Side-chain changes in a nanobody against a Vibrio helix-turn-helix protein

The target is a helix-turn-helix domain-containing protein from Vibrio.

Target sequence: SKFATEPSYVMKVVEALLIDETVIHTRGNITKAARFLGINRGTLRAKYERLLQSRKDFRLNSSRKEM

Starting nanobody, numbered sequentially along the chain: QVQLVESGGGPVEAGGSLRLSCAASGRTSSNYNFAWFRQAPGKEREFLSVLLWSGGSTSIADSVKGRFTMSRDPAKITVYLQMNGLKPEDTAVYYCAAFEAYSGGSGFVVPLGRDWGQGTQVTVSS

The predicted pose of the binder on its target:
Amino acid sequence: SKFATEPSYVMKVVEALLIDETVIHTRGNITKAARFLGINRGTLRAKYERLLQSRKDFRLNSSRKEM
Amino acid sequence: QVQLVESGGGPVEAGGSLRLSCAASGRTSSNYNFAWFRQAPGKEREFLSVLLWSGGSTSIADSVKGRFTMSRDPAKITVYLQMNGLKPEDTAVYYCAAFEAYSGGSGFVVPLGRDWGQGTQVTVSS
Repeated sequence: SKFATEPSYVMKVVEALLIDETVIHTRGNITKAARFLGINRGTLRAKYERLLQSRKDFRLNSSRKEM
Repeated sequence: QVQLVESGGGPVEAGGSLRLSCAASGRTSSNYNFAWFRQAPGKEREFLSVLLWSGGSTSIADSVKGRFTMSRDPAKITVYLQMNGLKPEDTAVYYCAAFEAYSGGSGFVVPLGRDWGQGTQVTVSS
């Protein structure tokens, strides 16, 4: 990607990685994960839901390409 | 499906330095990225750094910024964590992770899954 080296892109990767890892380690407990991350629970829930939807979209695109 | 082997851990005196290595093998792609985590006994796994392979861009956690540096060997699929000024509180098992990231149209980035190494122990004595 032409933005792979942008500082803002790497920070988006860090954010996504931290959200994903923290929710996994709290076994889906969004309230606890939000506390660990130091962010609002509603904000975390929204970001995590976007993360899950993006994975679903990626898997759907990959299946169509393999047709 | 990527195998990761961490090495370079061991005992070290406070103030000392170590360089951890994480060698990747197996199926990889140009979009693979690497991260270092650590986990001390009784604590949650802590993010330390990430490296985006395609551009070599890195980010390091504030708690270790100025002491730890992540780098890579472009000639082979290997990343490093240089650790300077080690303190007893750095004692932990250090883990390497490899993952792909998907970039959606809204600027949102998602890791798709992760492969983990088995970890390497770092023990810092005072």

All structures and effects on binding described here are computed predictions, not measurements.

The first candidate changes S to T at position 106, in CDR3, and the predicted complex is less stable. The serine only grazes target R50, and with threonine the binder has no reliable placement. The added methyl group may restrict the loop, but the contacts offer no explanation. The starting sequence remains the working design.

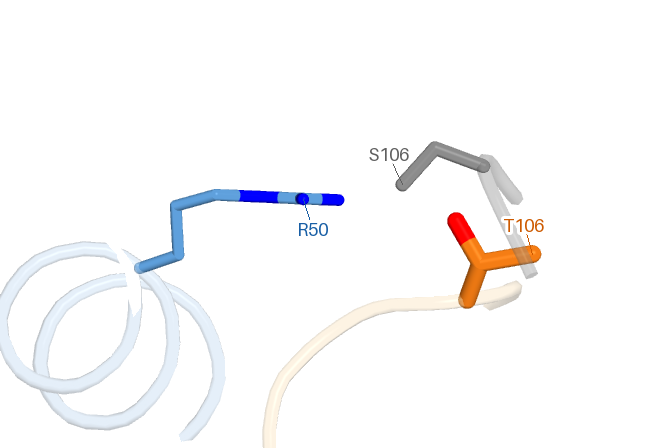
S to T at position 106, overlaid on the earlier pose near target R50, with the old side chain gray, the new one orange and target residues blue. These views use one predicted model apiece and draw its polar contacts as dashes; some don't hold up in repeat predictions, and the text doesn't count them.

With V to P at position 110, also in CDR3, the binder is predicted to be looser than the working design. The valine rests against target S54 and R55, whereas the proline candidate finds no dependable pose. Proline restricts the backbone and removes its amide hydrogen, which may not suit this point in the loop. Valine stays.

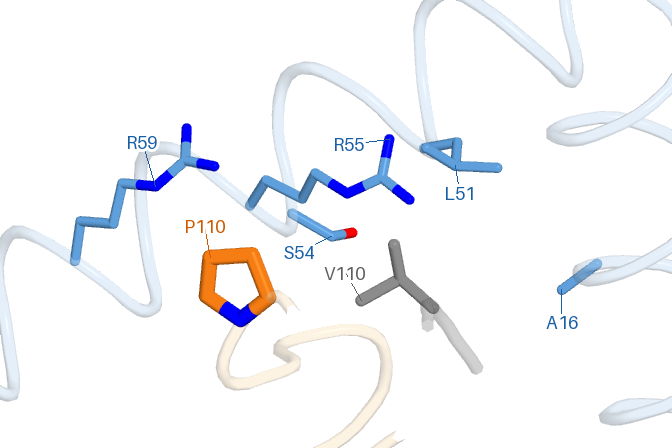
V to P at position 110, overlaid on the earlier pose near target S54 and R55.

Changing S to M at position 103 in CDR3 appears favorable to predicted binding. The short serine hardly reaches target Y9, while methionine lies against both Y9 and F3. A flexible, nonpolar side chain fits well against aromatic rings, which probably accounts for the gain. This candidate becomes the working design.

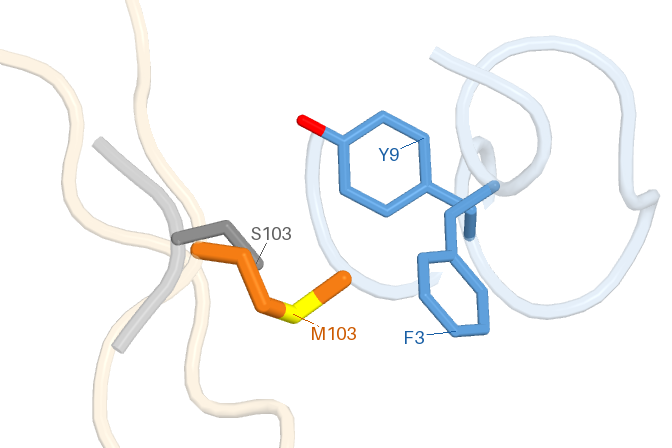
S to M at position 103, with target F3 and Y9.

Relative to the working design, G to Y at position 105 together with V to W at position 109 makes a much poorer predicted binder. In CDR3, the glycine skims target R50 and the valine sits against target Y9, K12 and V13. With both large rings present, the binding position becomes uncertain. Crowding or lost glycine flexibility could be responsible, and neither change is kept.

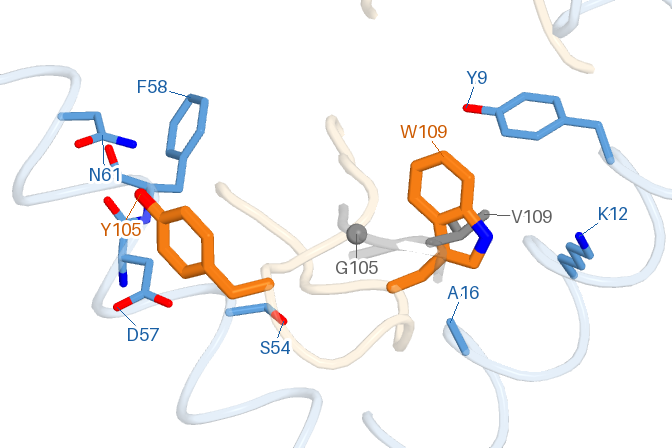
G to Y at position 105 and V to W at position 109, overlaid on the earlier pose near target Y9, K12, S54 and F58.

Following V to I at position 110 and P to L at position 111, the modelled complex is more stable. Residue 110 keeps target S54 and trades R55 for F58. Residue 111 retains its contact with target A16 and its backbone hydrogen bond to R55, and now reaches L17 too. The backbone of binder G107 also gains a hydrogen bond to target K12. Larger aliphatic side chains plausibly cover these nonpolar residues better, although their contributions cannot be separated. Both changes enter the working design.

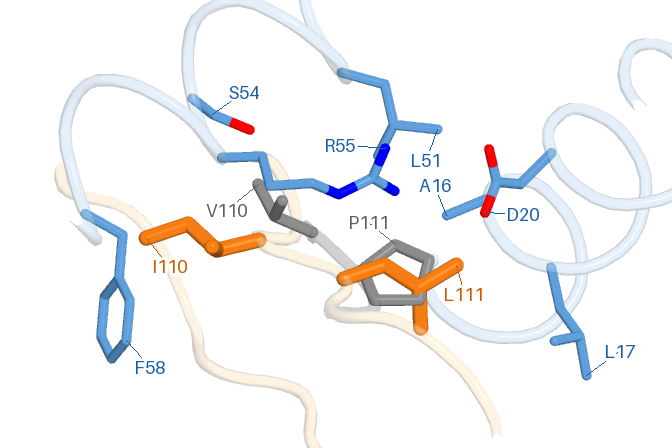
V to I at position 110 and P to L at position 111, with target A16, L17, S54, R55 and F58.

The next candidate, L to P at position 112, is predicted to bind more tightly than the working design. The leucine touches target F58, the proline touches R55 instead, and the pose shifts. Binder F108 leaves target R50 for Y9, K12, V13 and A16, while binder G107 loses its bond to K12 and binder F37 loses target E21.

In effect, this stretch of CDR3 slides by one residue. Binder V109 now meets target S54, R55 and F58, binder I110 takes over A16, L17 and the backbone bond to R55, and binder L111 covers F58. The rigid proline may favor this arrangement, and it is carried forward.

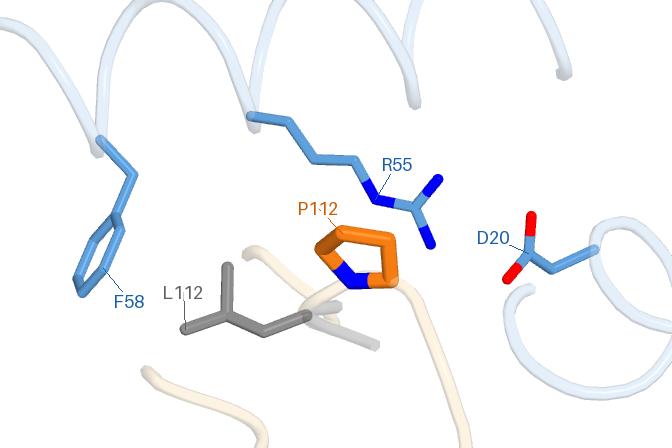
L to P at position 112, with target D20, R55 and F58.

It seems that F to L at position 108 is strongly unfavorable to predicted binding. The phenylalanine spans target Y9, K12, V13 and A16. In a shifted pose, leucine meets M11, V14 and E15 instead, with a backbone hydrogen bond to E15. The framework loses contacts too, including the salt bridge from binder R45 to target E21. The broad ring may be needed to hold the loop in place, and it stays.

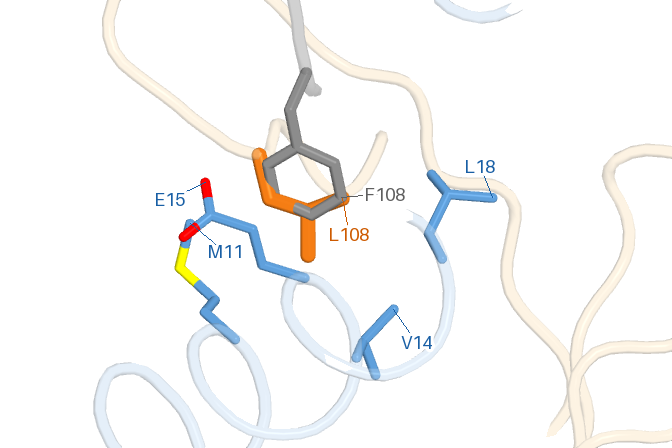
F to L at position 108 near target M11, V14 and E15, with the old binder overlaid on the new pose.

Compared with the working design, S to T at position 57 plus S to L at position 106 gives a far poorer binder in the prediction. Binder S57, in CDR2, has no lasting target contact, and binder S106 only brushes target N61. The candidate cannot be placed with confidence, and such sparse contacts do not reveal why. Both serines are retained.

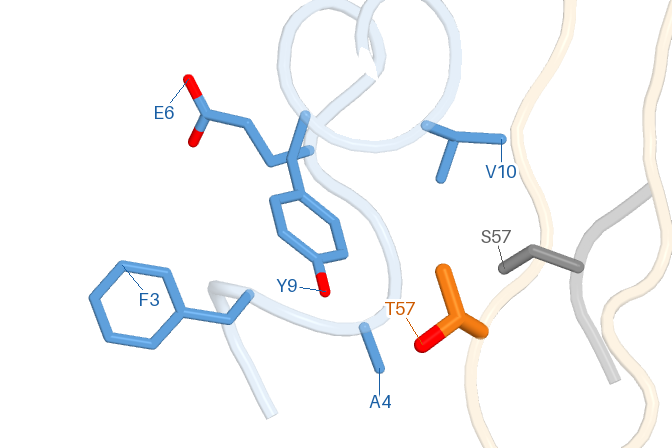
S to T at position 57, with target E6, Y9 and V10.

After F to Y at position 108 and P to A at position 112, the computed complex is much less stable. The tyrosine lies against target R50 and hydrogen bonds to it, abandoning the patch around Y9, while alanine loses proline's contact with target R55. Binder V109 moves from target S54, R55 and F58 back toward Y9 and K12. The loop appears to slip toward its earlier arrangement, which either change could cause. The pair is discarded.

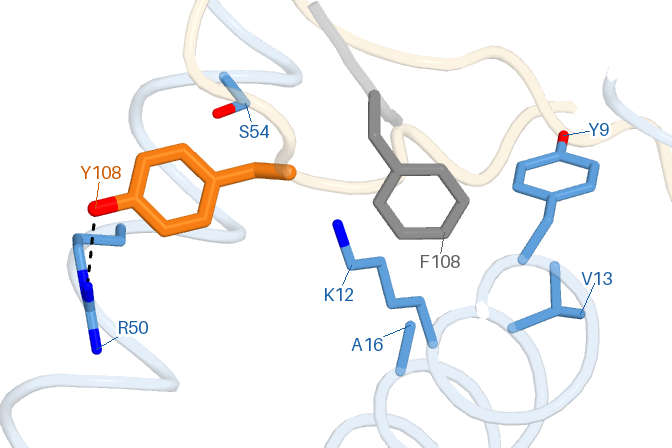
F to Y at position 108, with target Y9, K12, V13, A16 and R50.

With G to E at position 55, in CDR2, predicted binding is far looser. The glycine has no persistent contact, and glutamate only just reaches target Y9. The pose shifts, and despite some new contacts, binder F37 and F47 lose target L17 and binder R45 loses its salt bridge. The loop may need glycine's backbone freedom, or the charge may be unwelcome near target E6. Glycine stays.

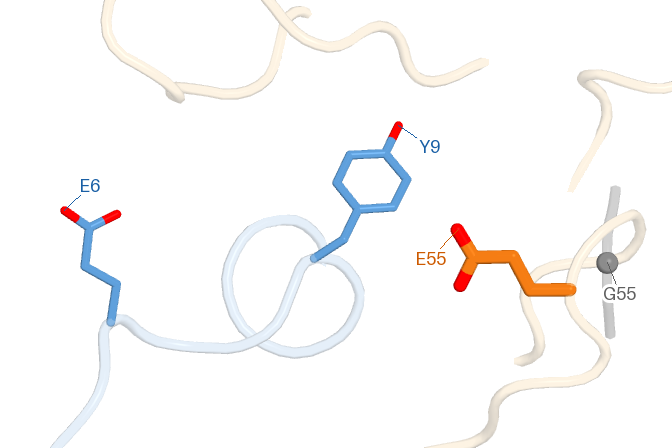
G to E at position 55, with target E6 and Y9.

Changing S to N at position 57 seems inconsequential for predicted binding. Unlike the serine, asparagine reaches target E6 and forms a hydrogen bond with it. Such a bond at the rim of an interface may do little more than replace bonds to water. The working design keeps its serine.

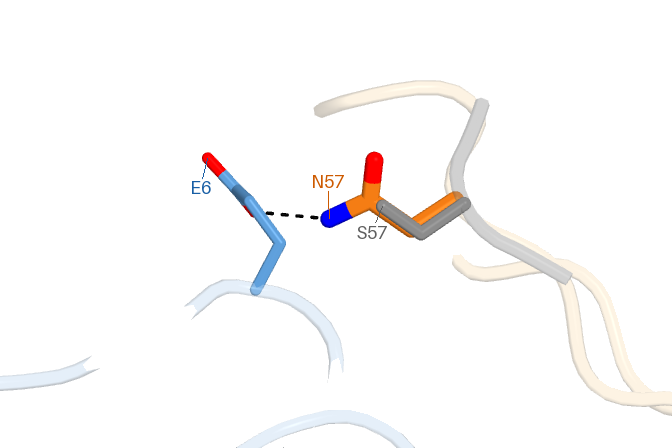
S to N at position 57, with target E6.

Against the working design, L to I at position 52 combined with F to D at position 108 yields a much poorer predicted binder. In CDR2, isoleucine touches the same target residues as leucine: Y9, V10 and V13. The aspartate gives up phenylalanine's patch and scarcely meets target S54. The pose shifts, breaking the bonds from binder E44 to target H25 and from binder R45 to target E21. Losing the ring is the likelier cause, though the changes are not isolated here. Neither is kept.

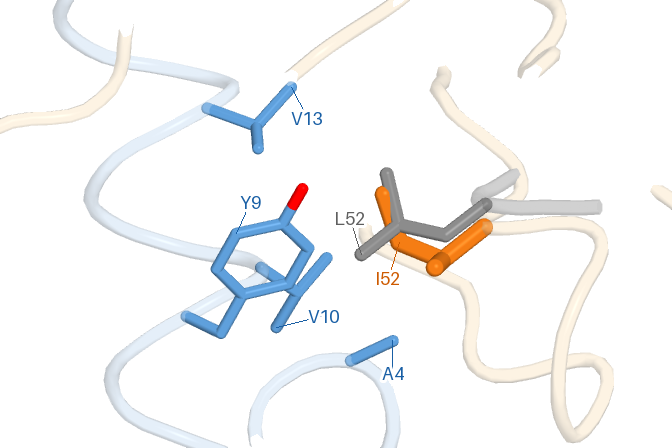
L to I at position 52, with target Y9, V10 and V13.

Following L to I at position 111, the predicted complex is far less stable. Leucine lies against target F58, but its isomer leaves the binder without a well-defined pose. Isoleucine branches next to the backbone, so the rearranged loop may depend on shape as well as hydrophobicity. Leucine remains.

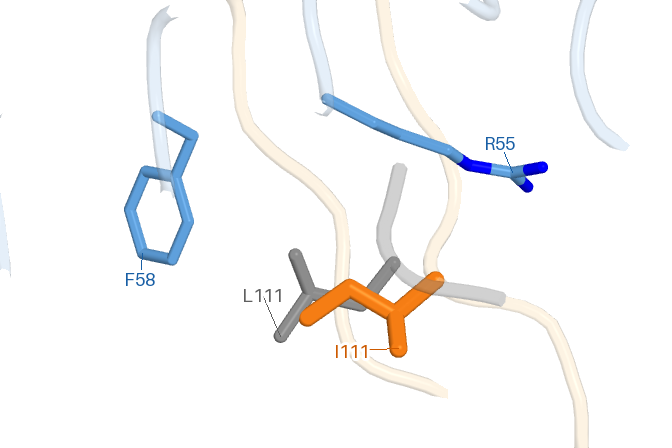
L to I at position 111, overlaid on the earlier pose near target R55 and F58.

The candidate with Y to F at position 102, in CDR3, is expected to bind much more loosely. Both rings contact target F58, yet the pose shifts. Binder F37 and F47 part from target L17, and the salt bridge from binder R45 disappears, although the backbone of binder A101 gains a hydrogen bond to target Y9. The local contacts do not explain why the hydroxyl matters. Tyrosine is retained.

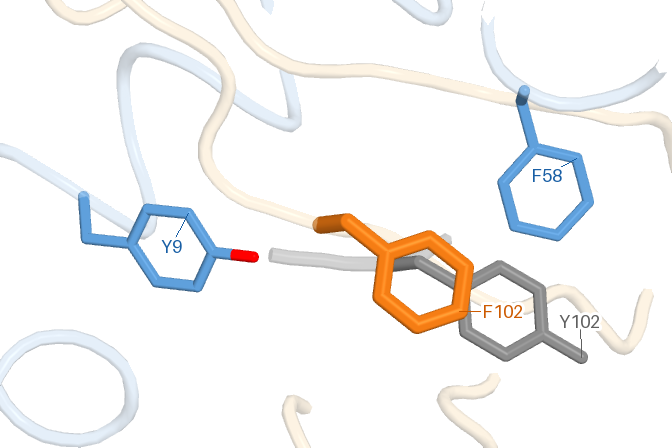
Y to F at position 102, with target Y9 and F58.

Placed in the working design, V to D at position 109 appears highly unfavorable to modelled binding. Valine nestles against target S54, R55 and F58, while the aspartate candidate has no trustworthy pose. Even with an arginine nearby, burying a carboxylate beside an aromatic ring is probably costly. The change is dropped.

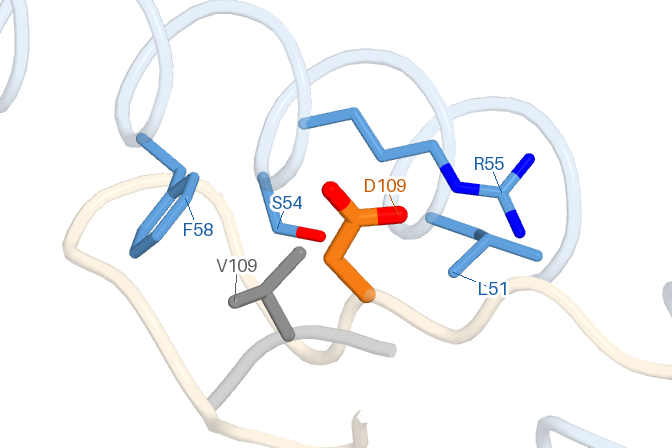
V to D at position 109, overlaid on the earlier pose near target S54, R55 and F58.

Relative to the working design, P to S at position 112 makes a far poorer predicted binder. Proline leans on target R55, whereas serine keeps no regular contact. The loss is consistent with the proline ring both supplying a contact and stiffening the loop. Proline stays.

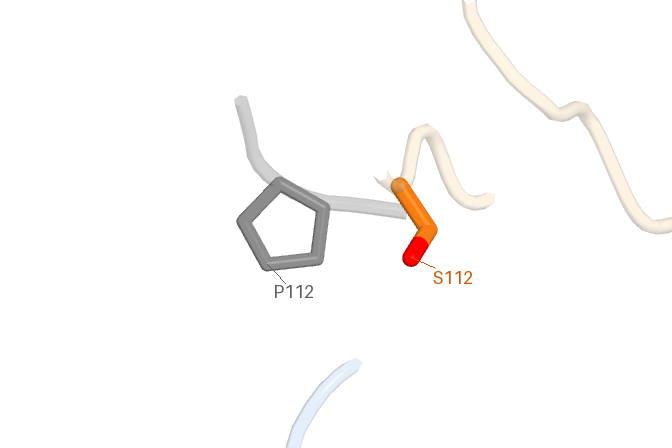
P to S at position 112, with the old binder overlaid on the new pose and no target residue close enough to draw.

After R to S at position 114, in CDR3, the computed complex is much less stable. The arginine lies along target L17 and forms salt bridges with D20 and E21. Serine holds none of these, and the binder adopts a different pose. Pairing with the acids evidently outweighs any repulsion from nearby target R55, and the arginine is kept.

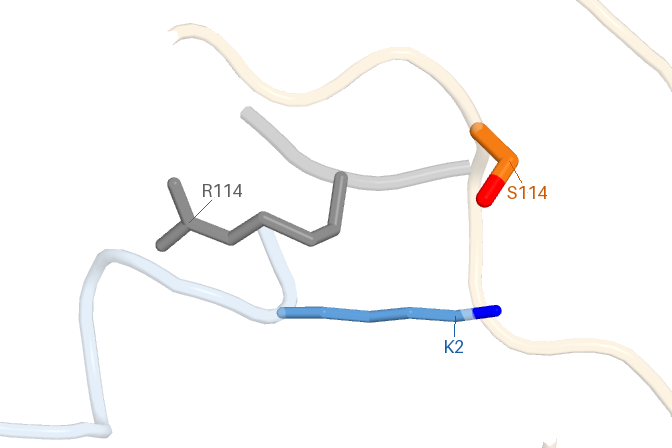
R to S at position 114 near target K2, with the old binder overlaid on the new pose.

With M to R at position 103 and P to I at position 112, the binder is predicted to be far looser. Methionine now touches target Y9 and K12, and arginine keeps only Y9. Isoleucine adds target F58 to the R55 contact, but the pose shifts and binder E44 and R45 lose their bonds to the target. Repulsion from target K12 or a less rigid loop could each contribute. Both changes are set aside.

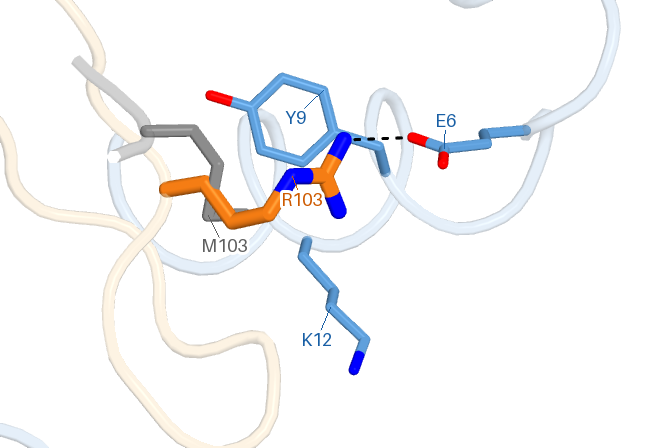
M to R at position 103, with target E6, Y9 and K12.

The best design overall carries S to M at position 103, V to I at position 110, P to L at position 111 and L to P at position 112. Its interface is modelled with confidence, and it is predicted to bind far better than the start.

Final sequence: QVQLVESGGGPVEAGGSLRLSCAASGRTSSNYNFAWFRQAPGKEREFLSVLLWSGGSTSIADSVKGRFTMSRDPAKITVYLQMNGLKPEDTAVYYCAAFEAYMGGSGFVILPGRDWGQGTQVTVSS

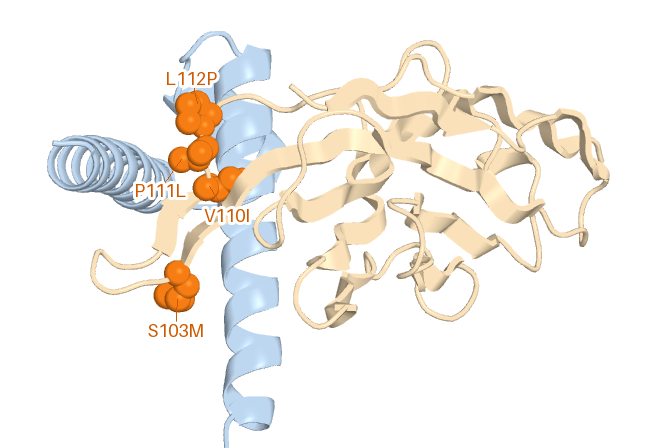
The whole final complex, with the target pale blue, the binder pale orange and the side chains that differ from the start as orange spheres.

Against this target, the predictions favor broad nonpolar coverage of its helices. Binder F37, F47, V50, L52 and F99 cover the face running from target Y9 to L18. In CDR3, the favored residues are methionine at 103 and phenylalanine at 108 beside target Y9 and K12, and isoleucine at 110 against target A16 and L17. Around target R55 and F58, they are tyrosine at 102, valine at 109, leucine at 111 and proline at 112.

The predictions also favor complementary polar partners, with binder R114 facing target D20 and E21, binder R45 facing E21, and binder E44 facing H25. They argue against acids at binder positions 55 and 109, proline at 110, enlarging S106, and replacing F108, P112 or R114. Even close substitutes at 102 and 111 fare poorly, and an added hydrogen bond at 57 brings no clear gain. A new contact is best judged by whether the rest of the predicted interface holds together around it.